# Designing a nanobody against a bacterial Ig-like domain

The target is a bacterial Ig-like domain-containing protein from Suttonella ornithocola.

Target sequence: MRPKVSIKDGGDNALNPTDLDSGKATAEISIPANTKAGDSLVVSTPDGEQTIPVTQEMIDAGKTEVSFTPKADGENNEVTAYVKDPAGNESAKGKTPRPAKQVTAQLQ

Starting nanobody, numbered sequentially along the chain: QVQLQESGGGLVQPGGSLRLSCAASGDISGLLVVGWYRQSPGKQRELVATIESNGNTYHVYSVKGRFTISRENAKNAWYLQMNSLKPEDTGVYYCHAYSTRYGNSWGQGTQVTVSS

Co-folded model of the target and the binder:
């Protein structure tokens, strides 16, 4: 089972200034139903890879959010995630269905 | 950013106890989960224990019943009480914090050595 990943972009695959919080974009990552405390969530964003301990709050909510600094205007932003158990077994990777691009200039 | 500082490591005999402390500073308002990892020589860093902002704790099986994580919100600090220490508990212990905004933050590590 793989996490599902989406970037909060209002559904248009464009990161407008209104989609950002102080220059940060947000991704939502689903927590697969078979995930347990002691597992890790491994997330890759434009900021790099990080390993996050899975909390009971994440399991109960079925999801968590991560923030990242979007790439330069016109570049694609992808987020991927997978779950790793304490024995090192990895789930399949989930990733954003479509990369999102930062849009800093808008038509008048 | 979040800065973390460990203290309390050292050399102890099997069966002994140590208490690790972590002090956090910087922008600490958004920490979702904090805890401790450890790394034995030649091994990857592994989770030891976590405590969530709501107080829920998790301890890995190998330390459950011997180690207790706690958090003192007024001091922005968390602790690992380590009892009944065994040689396999030897390693460098890192305090850890995660926030959605800043990601993972790590301390510099403190050595714990359990040896007769």
């Amino acid at each position: 089972m793989r996490p599902k990943v989406s970037i909060k972009d209002g559904g248009d695959n464009a990161l407008n200034p209104t989609d950002l919080d102080s220059g940060k974009a947000t991704a939502e990552i689903s927590i697969p139903a078979n995930t347990k405390a002691g597992d890790s969530l491994v997330v890759s964003t434009p900021d790099g890879e990080q390993t996050i301990p899975v909390t009971q709050e994440m399991i109960d909510a079925g999801k968590t959010e991560v923030s990242f600094t979007p790439k330069a205007d016109g570049e694609n932003n992808e987020v991927t995630a997978y779950v790793k158990d304490p024995a090192g077994n990895e789930s399949a990777k989930g990733k954003t269905p479509r990369p999102a691009k930062q849009v800093t200039a808008q038509l008048q | 950013q979040v800065q973390l500082q460990e203290s309390g490591g050292g050399l102890v005999q099997p069966g002994g106890s140590l208490r690790l402390s972590c002090a956090a500073s910087g922008d600490i308002s958004g920490l979702l989960v904090v805890g401790w990892y450890r790394q034995s020589p030649g091994k990857q860093r592994e989770l030891v224990a976590t405590i969530e902002s709501n107080g829920n704790t998790y301890h890995v099986y190998s330390v459950k019943g011997r180690f207790t994580i706690s958090r003192e919100n007024a001091k922005n600090a968390w602790y690992l009480q380590m009892n009944s220490l065994k040689p396999e508990d030897t390693g460098v212990y890192y305090c850890h914090a995660y926030s959605t905004r800043y990601g993972n933050s790590w301390g510099q590590g403190t050595q714990v050595t359990v040896s007769s």

Every structure and outcome here is a computed prediction, untested by experiment.

## Trial 1

Problem: The binder's Tyr98, in the CDR3 loop, becomes a smaller, purely hydrophobic residue. What does Tyr98Leu do?

Solution: Predicted affinity falls sharply. Tyrosine rests against the target's Ile52 and Met58, whereas the leucine variant has no reliable placement on the target. Leucine may be too short to cover this hydrophobic patch.

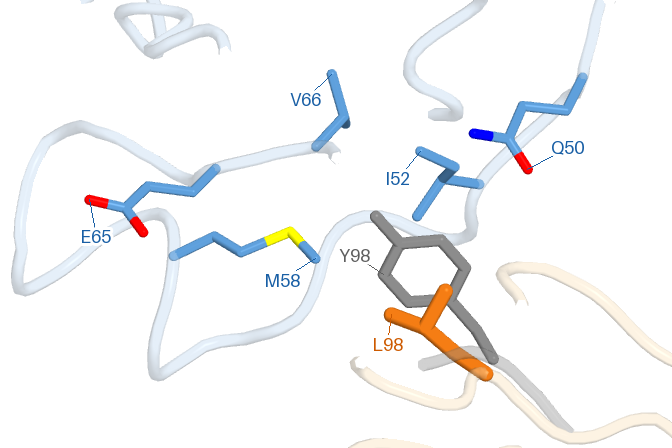
Tyr98Leu is overlaid on the earlier pose, with the old side chain gray, the new one orange and target residues, including Ile52 and Met58, blue. In every panel, a dashed line is a polar contact in that particular model; the text counts only contacts that most of the models share.

## Trial 2

Problem: How does a long, charged side chain fare at the same position, in Tyr98Lys?

Solution: This variant is expected to be a much weaker binder than the start. Its position on the target is uncertain, but a charged tip is probably a poor substitute for a ring beside the target's nonpolar Ile52 and Met58.

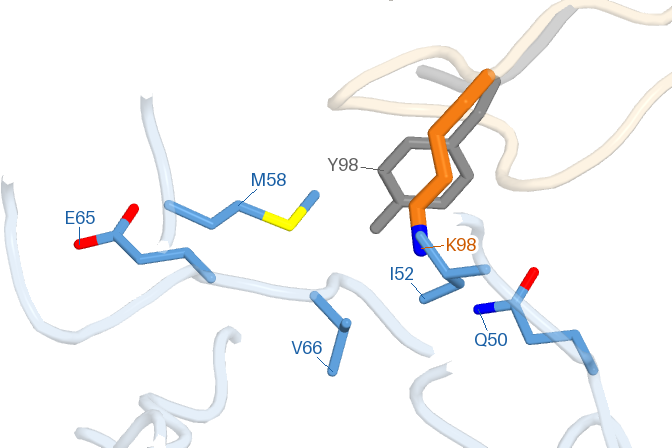
Tyr98Lys is overlaid on the earlier pose near target Ile52, Met58 and Glu65.

## Trial 3

Problem: What happens when Val33Phe puts an aromatic ring into CDR1?

Solution: Predicted affinity drops steeply. Valine touches the target's Thr55, and with phenylalanine no convincing complex emerges. The site may lack room for a ring.

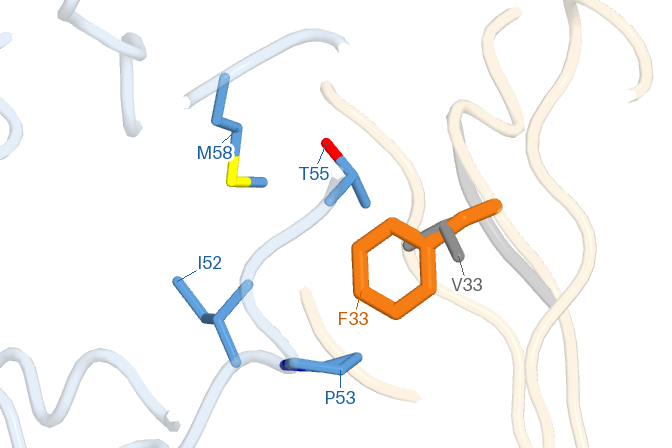
Val33Phe is overlaid on the earlier pose near target Pro53 and Thr55.

## Trial 4

Problem: What follows from enlarging the CDR3 ring with Tyr98Trp?

Solution: Predicted affinity rises, and this becomes the running best. Tryptophan keeps tyrosine's contacts with the target's Ile52 and Met58 and adds a hydrogen bond to Gln50. The binder's Arg101 also gains a backbone hydrogen bond to target Lys24. A broad ring with a hydrogen-bond donor seems to suit this hydrophobic patch and its polar rim.

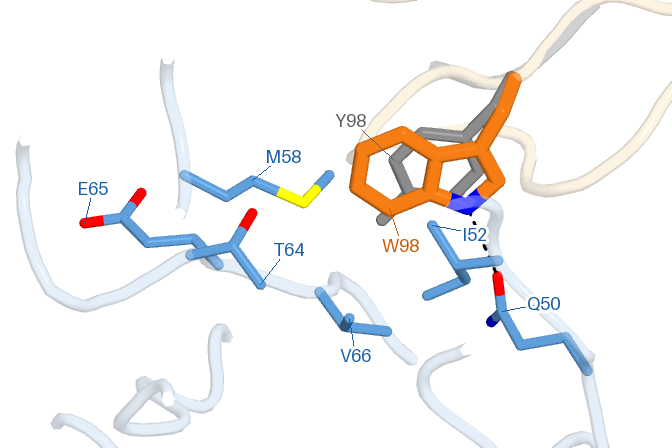
Tyr98Trp is shown with target Gln50, Ile52 and Met58.

## Trial 5

Problem: In CDR2, what does Tyr58Leu do to the running best?

Solution: A much weaker binder is expected. Tyrosine lies across the target's Ala37 and Gly38, while leucine reaches only Ala37. Binder Val33 also loses its packing against target Pro53, as does binder Glu52 against target Gln56. A flat ring probably fits better over a loop with such small residues.

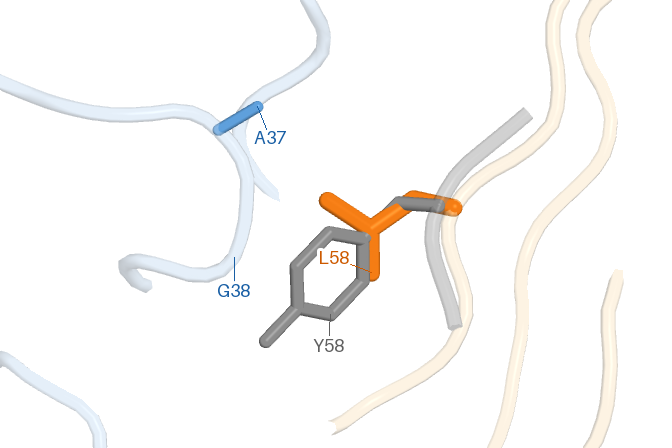
Tyr58Leu is shown with target Ala37 and Gly38.

## Trial 6

Problem: The binder's CDR2 carries a negative charge at position 52. What is the effect of Glu52Phe?

Solution: Predicted affinity falls a long way, and no trustworthy pose is found. Although glutamate sits near the like charge of target Glu57, it packs against Thr55 and Gln56 and hydrogen bonds to the backbone of Gln56 and Glu57. Phenylalanine cannot make those bonds, which may matter more than any repulsion.

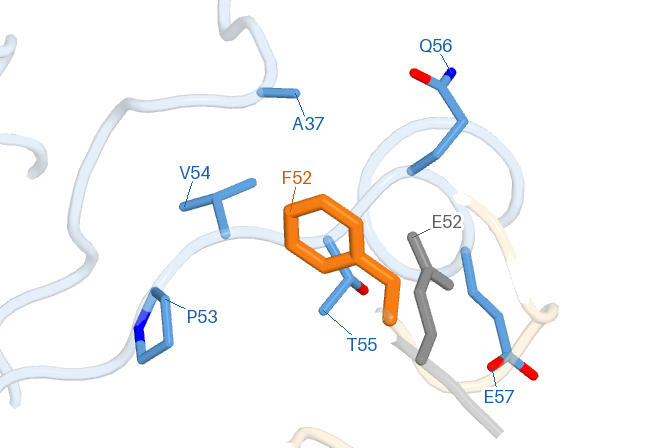
Glu52Phe is overlaid on the earlier pose near target Thr55, Gln56 and Glu57.

## Trial 7

Problem: What comes of exchanging a charge for a ring in CDR3, with Arg101Tyr?

Solution: Predicted affinity is about the same, so arginine stays. Tyrosine retains the backbone hydrogen bond to the target's Lys24, leans on Asp21 and Lys24, and bonds to the backbone of Asp21 and Ser22. The contacts do not explain why these additions bring no gain.

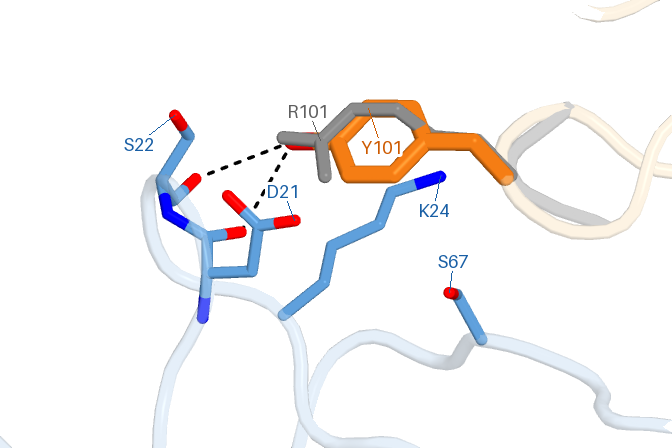
Arg101Tyr is shown with target Asp21, Ser22 and Lys24.

## Trial 8

Problem: How does the design respond to added bulk in CDR2, from Ser53Tyr?

Solution: It is expected to be a far weaker binder. Serine only grazes the target's Glu57, and the tyrosine variant cannot be placed with confidence. The ring might crowd the interface or distort the binder's loop.

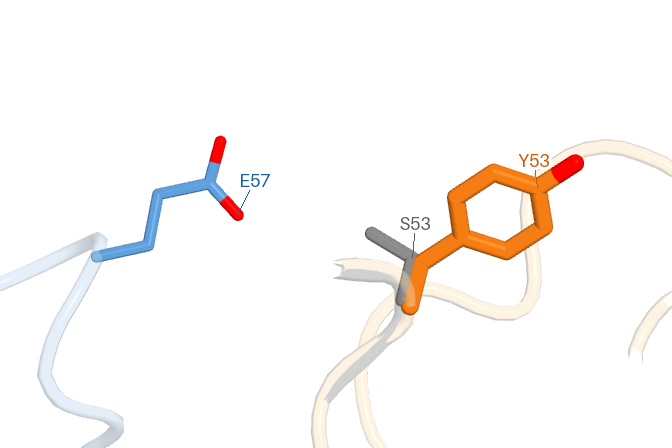
Ser53Tyr is overlaid on the earlier pose beside target Glu57.

## Trial 9

Problem: What does a larger aromatic residue do in CDR2, with Tyr58Trp?

Solution: Predicted affinity holds roughly steady, and tyrosine is kept. Tryptophan still covers the target's Ala37 and Gly38 and adds a hydrogen bond to the Ala37 backbone, while binder Leu47 meets target Pro53. Either ring appears sufficient.

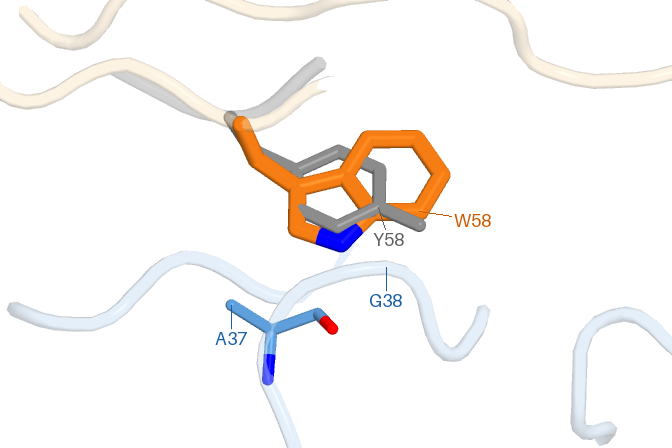
Tyr58Trp is shown with target Ala37 and Gly38.

## Trial 10

Problem: Proline restricts the backbone. What does Thr100Pro do in CDR3?

Solution: The variant is expected to be a stronger binder and becomes the running best, carrying Trp98 and Pro100. Proline preserves the main-chain hydrogen bond with the target's Ser67 but gives up threonine's packing against Glu65. Contacts alone do not account for the gain; proline may hold the loop in a shape suited to binding.

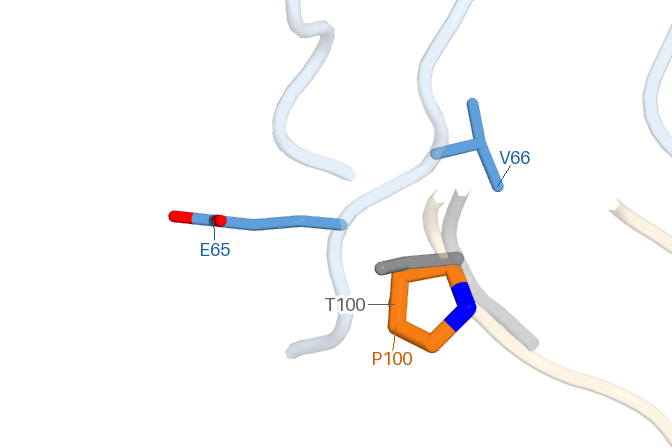
Thr100Pro is shown with target Glu65 and Val66.

## Trial 11

Problem: What if CDR1 receives a polar residue of similar size, through Val33Asn?

Solution: There is a large fall in predicted affinity. Valine now nestles against the target's Pro53 and Thr55, whereas asparagine leaves the binding arrangement uncertain. Together with Val33Phe, this suggests a need for something both small and nonpolar.

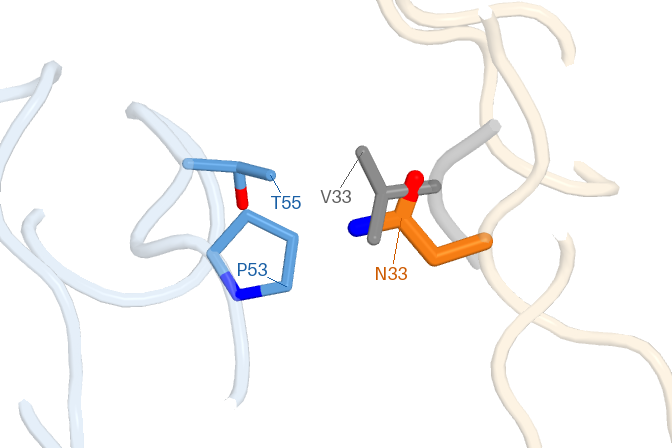
Val33Asn is shown with target Pro53 and Thr55.

## Trial 12

Problem: With Pro100 next door in the binder, how does Arg101Tyr fare?

Solution: Predicted affinity falls sharply. In the running best, arginine forms a salt bridge with the target's Asp21, bonds to its backbone and rests against Lys24. Tyrosine finds no lasting contact, and the binder sits differently. A change that was neutral earlier may be costly now because arginine contributes more, or because the stiffer loop cannot adjust.

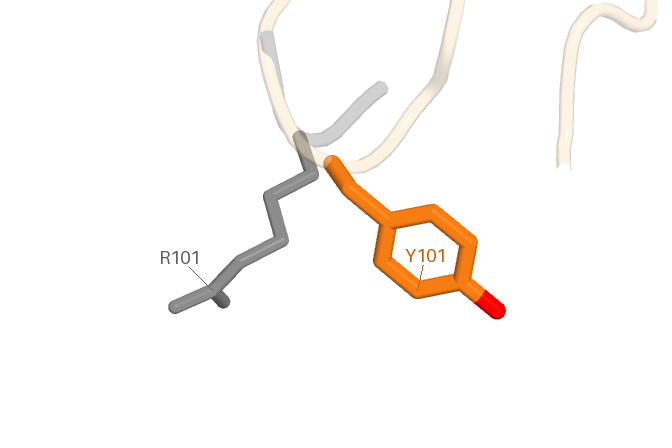
Arg101Tyr is shown with the old binder overlaid on the new pose and no target residue drawn.

## Trial 13

Problem: What happens when Tyr58Ser keeps a hydroxyl in CDR2 but removes the ring?

Solution: The result is expected to be a much weaker binder. Serine has no consistent contact with the target, where tyrosine covers Ala37 and Gly38. The ring's surface is probably what counts.

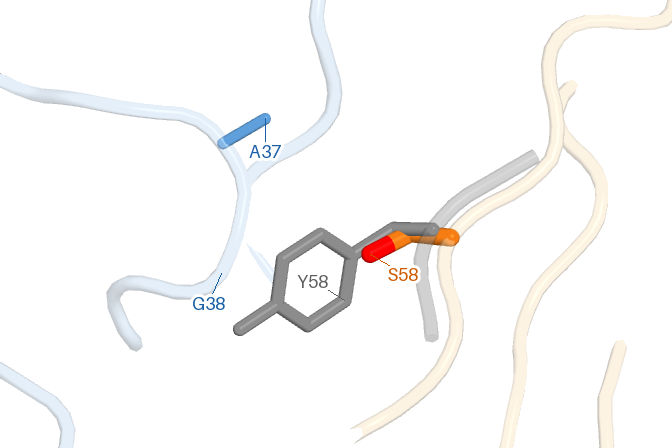
Tyr58Ser is shown with target Ala37 and Gly38.

## Trial 14

Problem: What does the reversal Trp98Tyr do now that CDR3 contains proline?

Solution: Predicted affinity falls. Tyrosine still touches the target's Ile52 but lacks tryptophan's contact with Met58 and hydrogen bond to Gln50. Tryptophan's advantage thus appears with either threonine or proline at binder position 100.

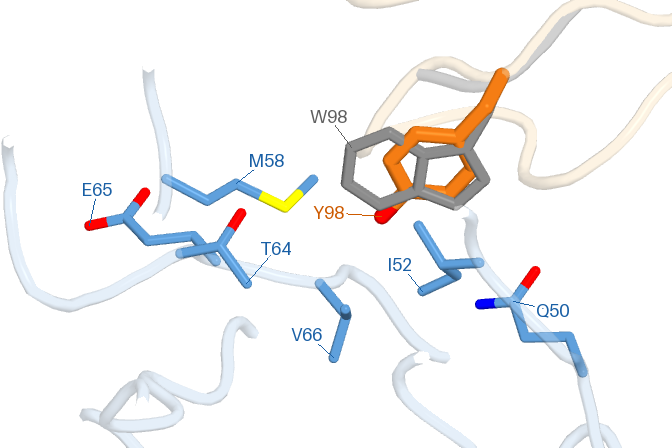
Trp98Tyr is shown with target Gln50, Ile52 and Met58.

## Trial 15

Problem: Farther along CDR3, what is the effect of Asn104Thr?

Solution: A weaker binder is expected. Threonine keeps asparagine's hydrogen bond to the target's Thr51 backbone and adds packing against Gln50. Binder Tyr37 newly meets target Thr51 and Pro53, and binder Leu47 meets target Gly38. However, binder Glu52 loses its bond to the target's Glu57 backbone, which may outweigh the extra packing.

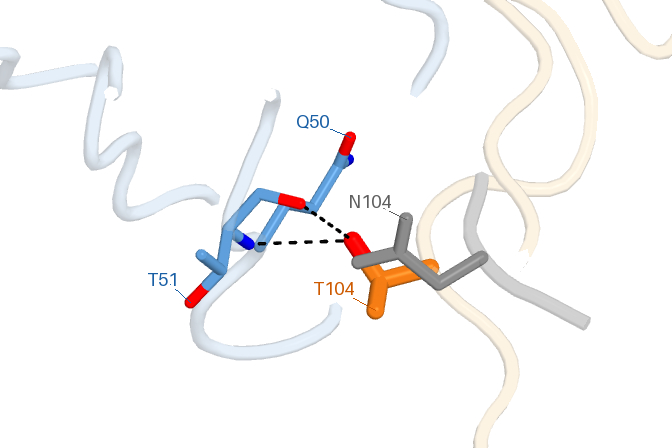
Asn104Thr is shown with target Gln50 and Thr51.

## Trial 16

Problem: How does a flexible, positive residue perform in CDR3, with Pro100Arg?

Solution: Predicted affinity goes down. Arginine keeps the main-chain bond with the target's Ser67, lies along Glu65 and Val66, and forms a salt bridge with Glu65. A loss despite these additions fits the idea that proline helps through loop shape.

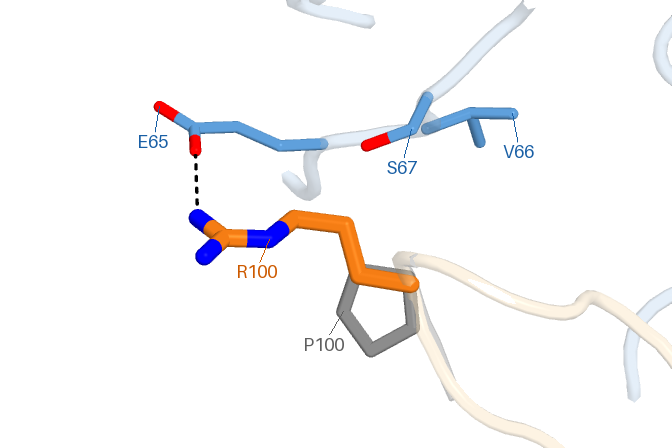
Pro100Arg is shown with target Glu65, Val66 and Ser67.

## Trial 17

Problem: What follows when Ser53Gly removes a CDR2 side chain?

Solution: Predicted affinity is essentially unchanged, and serine stays. Its glancing contact with the target's Glu57 disappears at no evident cost. Given the result for Ser53Tyr, small size seems to matter more than the hydroxyl.

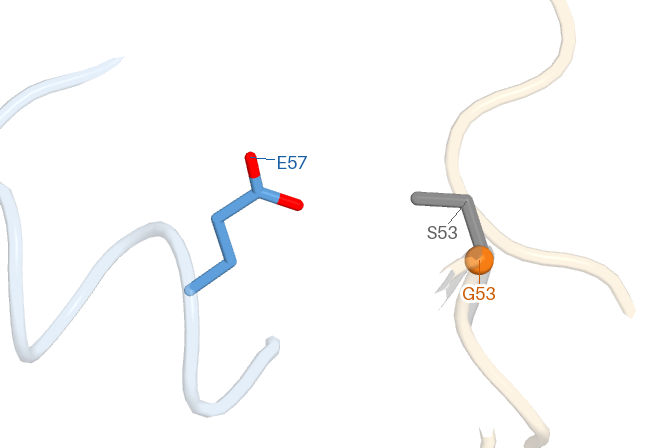
Ser53Gly is shown with target Glu57.

## Trial 18

Problem: How does Tyr58Leu in CDR2 behave with Pro100 present?

Solution: It is expected to give a weaker binder, though the drop is smaller than in trial 5. Like tyrosine, leucine here touches the target's Ala37 and Gly38, but binder Val33 again loses target Pro53. The ring may help seat other parts of the interface.

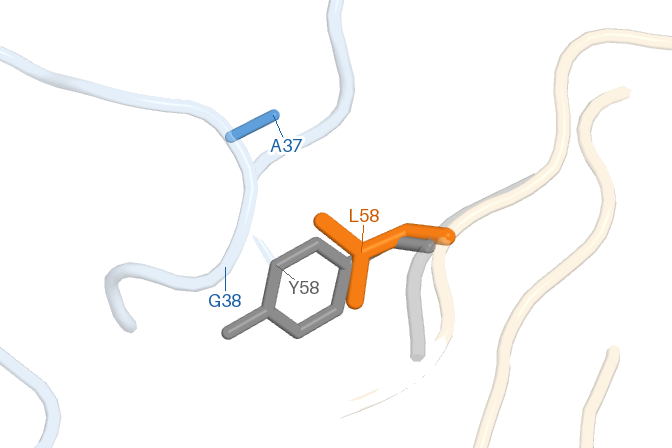
Tyr58Leu is shown beside target Ala37 and Gly38.

## Trial 19

Problem: What does a second consecutive proline in CDR3 do, through Arg101Pro?

Solution: Predicted affinity falls steeply, and the complex has no dependable pose. Proline cannot reproduce arginine's salt bridge and hydrogen bond with the target's Asp21, and may not reach Lys24. It could also bend the loop unfavorably.

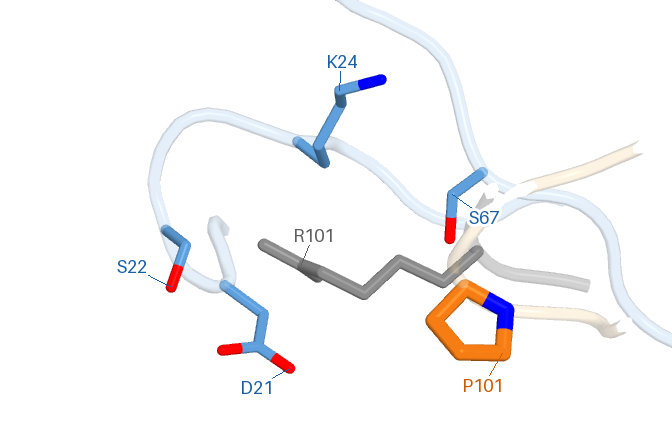
Arg101Pro is overlaid on the earlier pose near target Asp21, Ser22 and Lys24.

## What this target wants

The best design carries Tyr98Trp and Thr100Pro. It is expected to be a much stronger binder than the start, although confidence in its modelled interface is only moderate.

Final sequence: QVQLQESGGGLVQPGGSLRLSCAASGDISGLLVVGWYRQSPGKQRELVATIESNGNTYHVYSVKGRFTISRENAKNAWYLQMNSLKPEDTGVYYCHAWSPRYGNSWGQGTQVTVSS

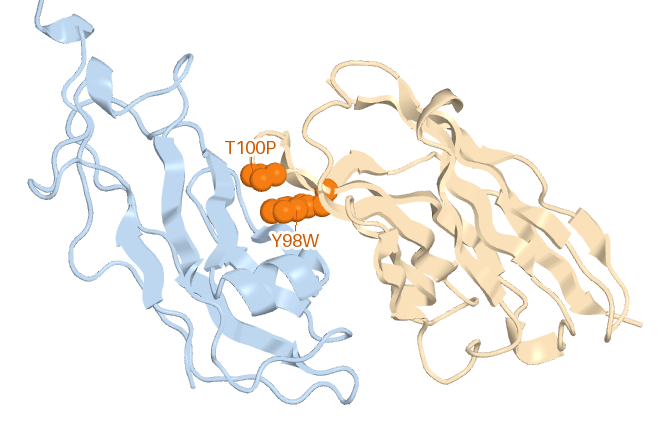
The final complex is shown with the target pale blue, the binder pale orange and the changed side chains, Trp98 and Pro100, as orange spheres.

In the binder's CDR3, the predictions favor tryptophan at 98, covering target Ile52 and Met58 while bonding to Gln50, and proline at 100, probably for loop shape. Beside that proline they favor Arg101, paired with target Asp21. Asn104, bonded to the target's Thr51 backbone, is preferred over threonine.

In the other binder loops, they favor small, nonpolar Val33 against target Pro53 and Thr55, and Glu52 bonded to the backbone of target Gln56 and Glu57. Position 53 does best with a small residue, and position 58 with an aromatic ring over target Ala37 and Gly38.

The predictions argue against losing the binder's rings at 58 and 98, adding rings at 33, 52 or 53, making 33 polar, or replacing Arg101 with tyrosine or proline once Pro100 is present. Extra contacts alone do not reliably raise predicted affinity, and a change tolerated in one design needs checking again when its neighbor changes.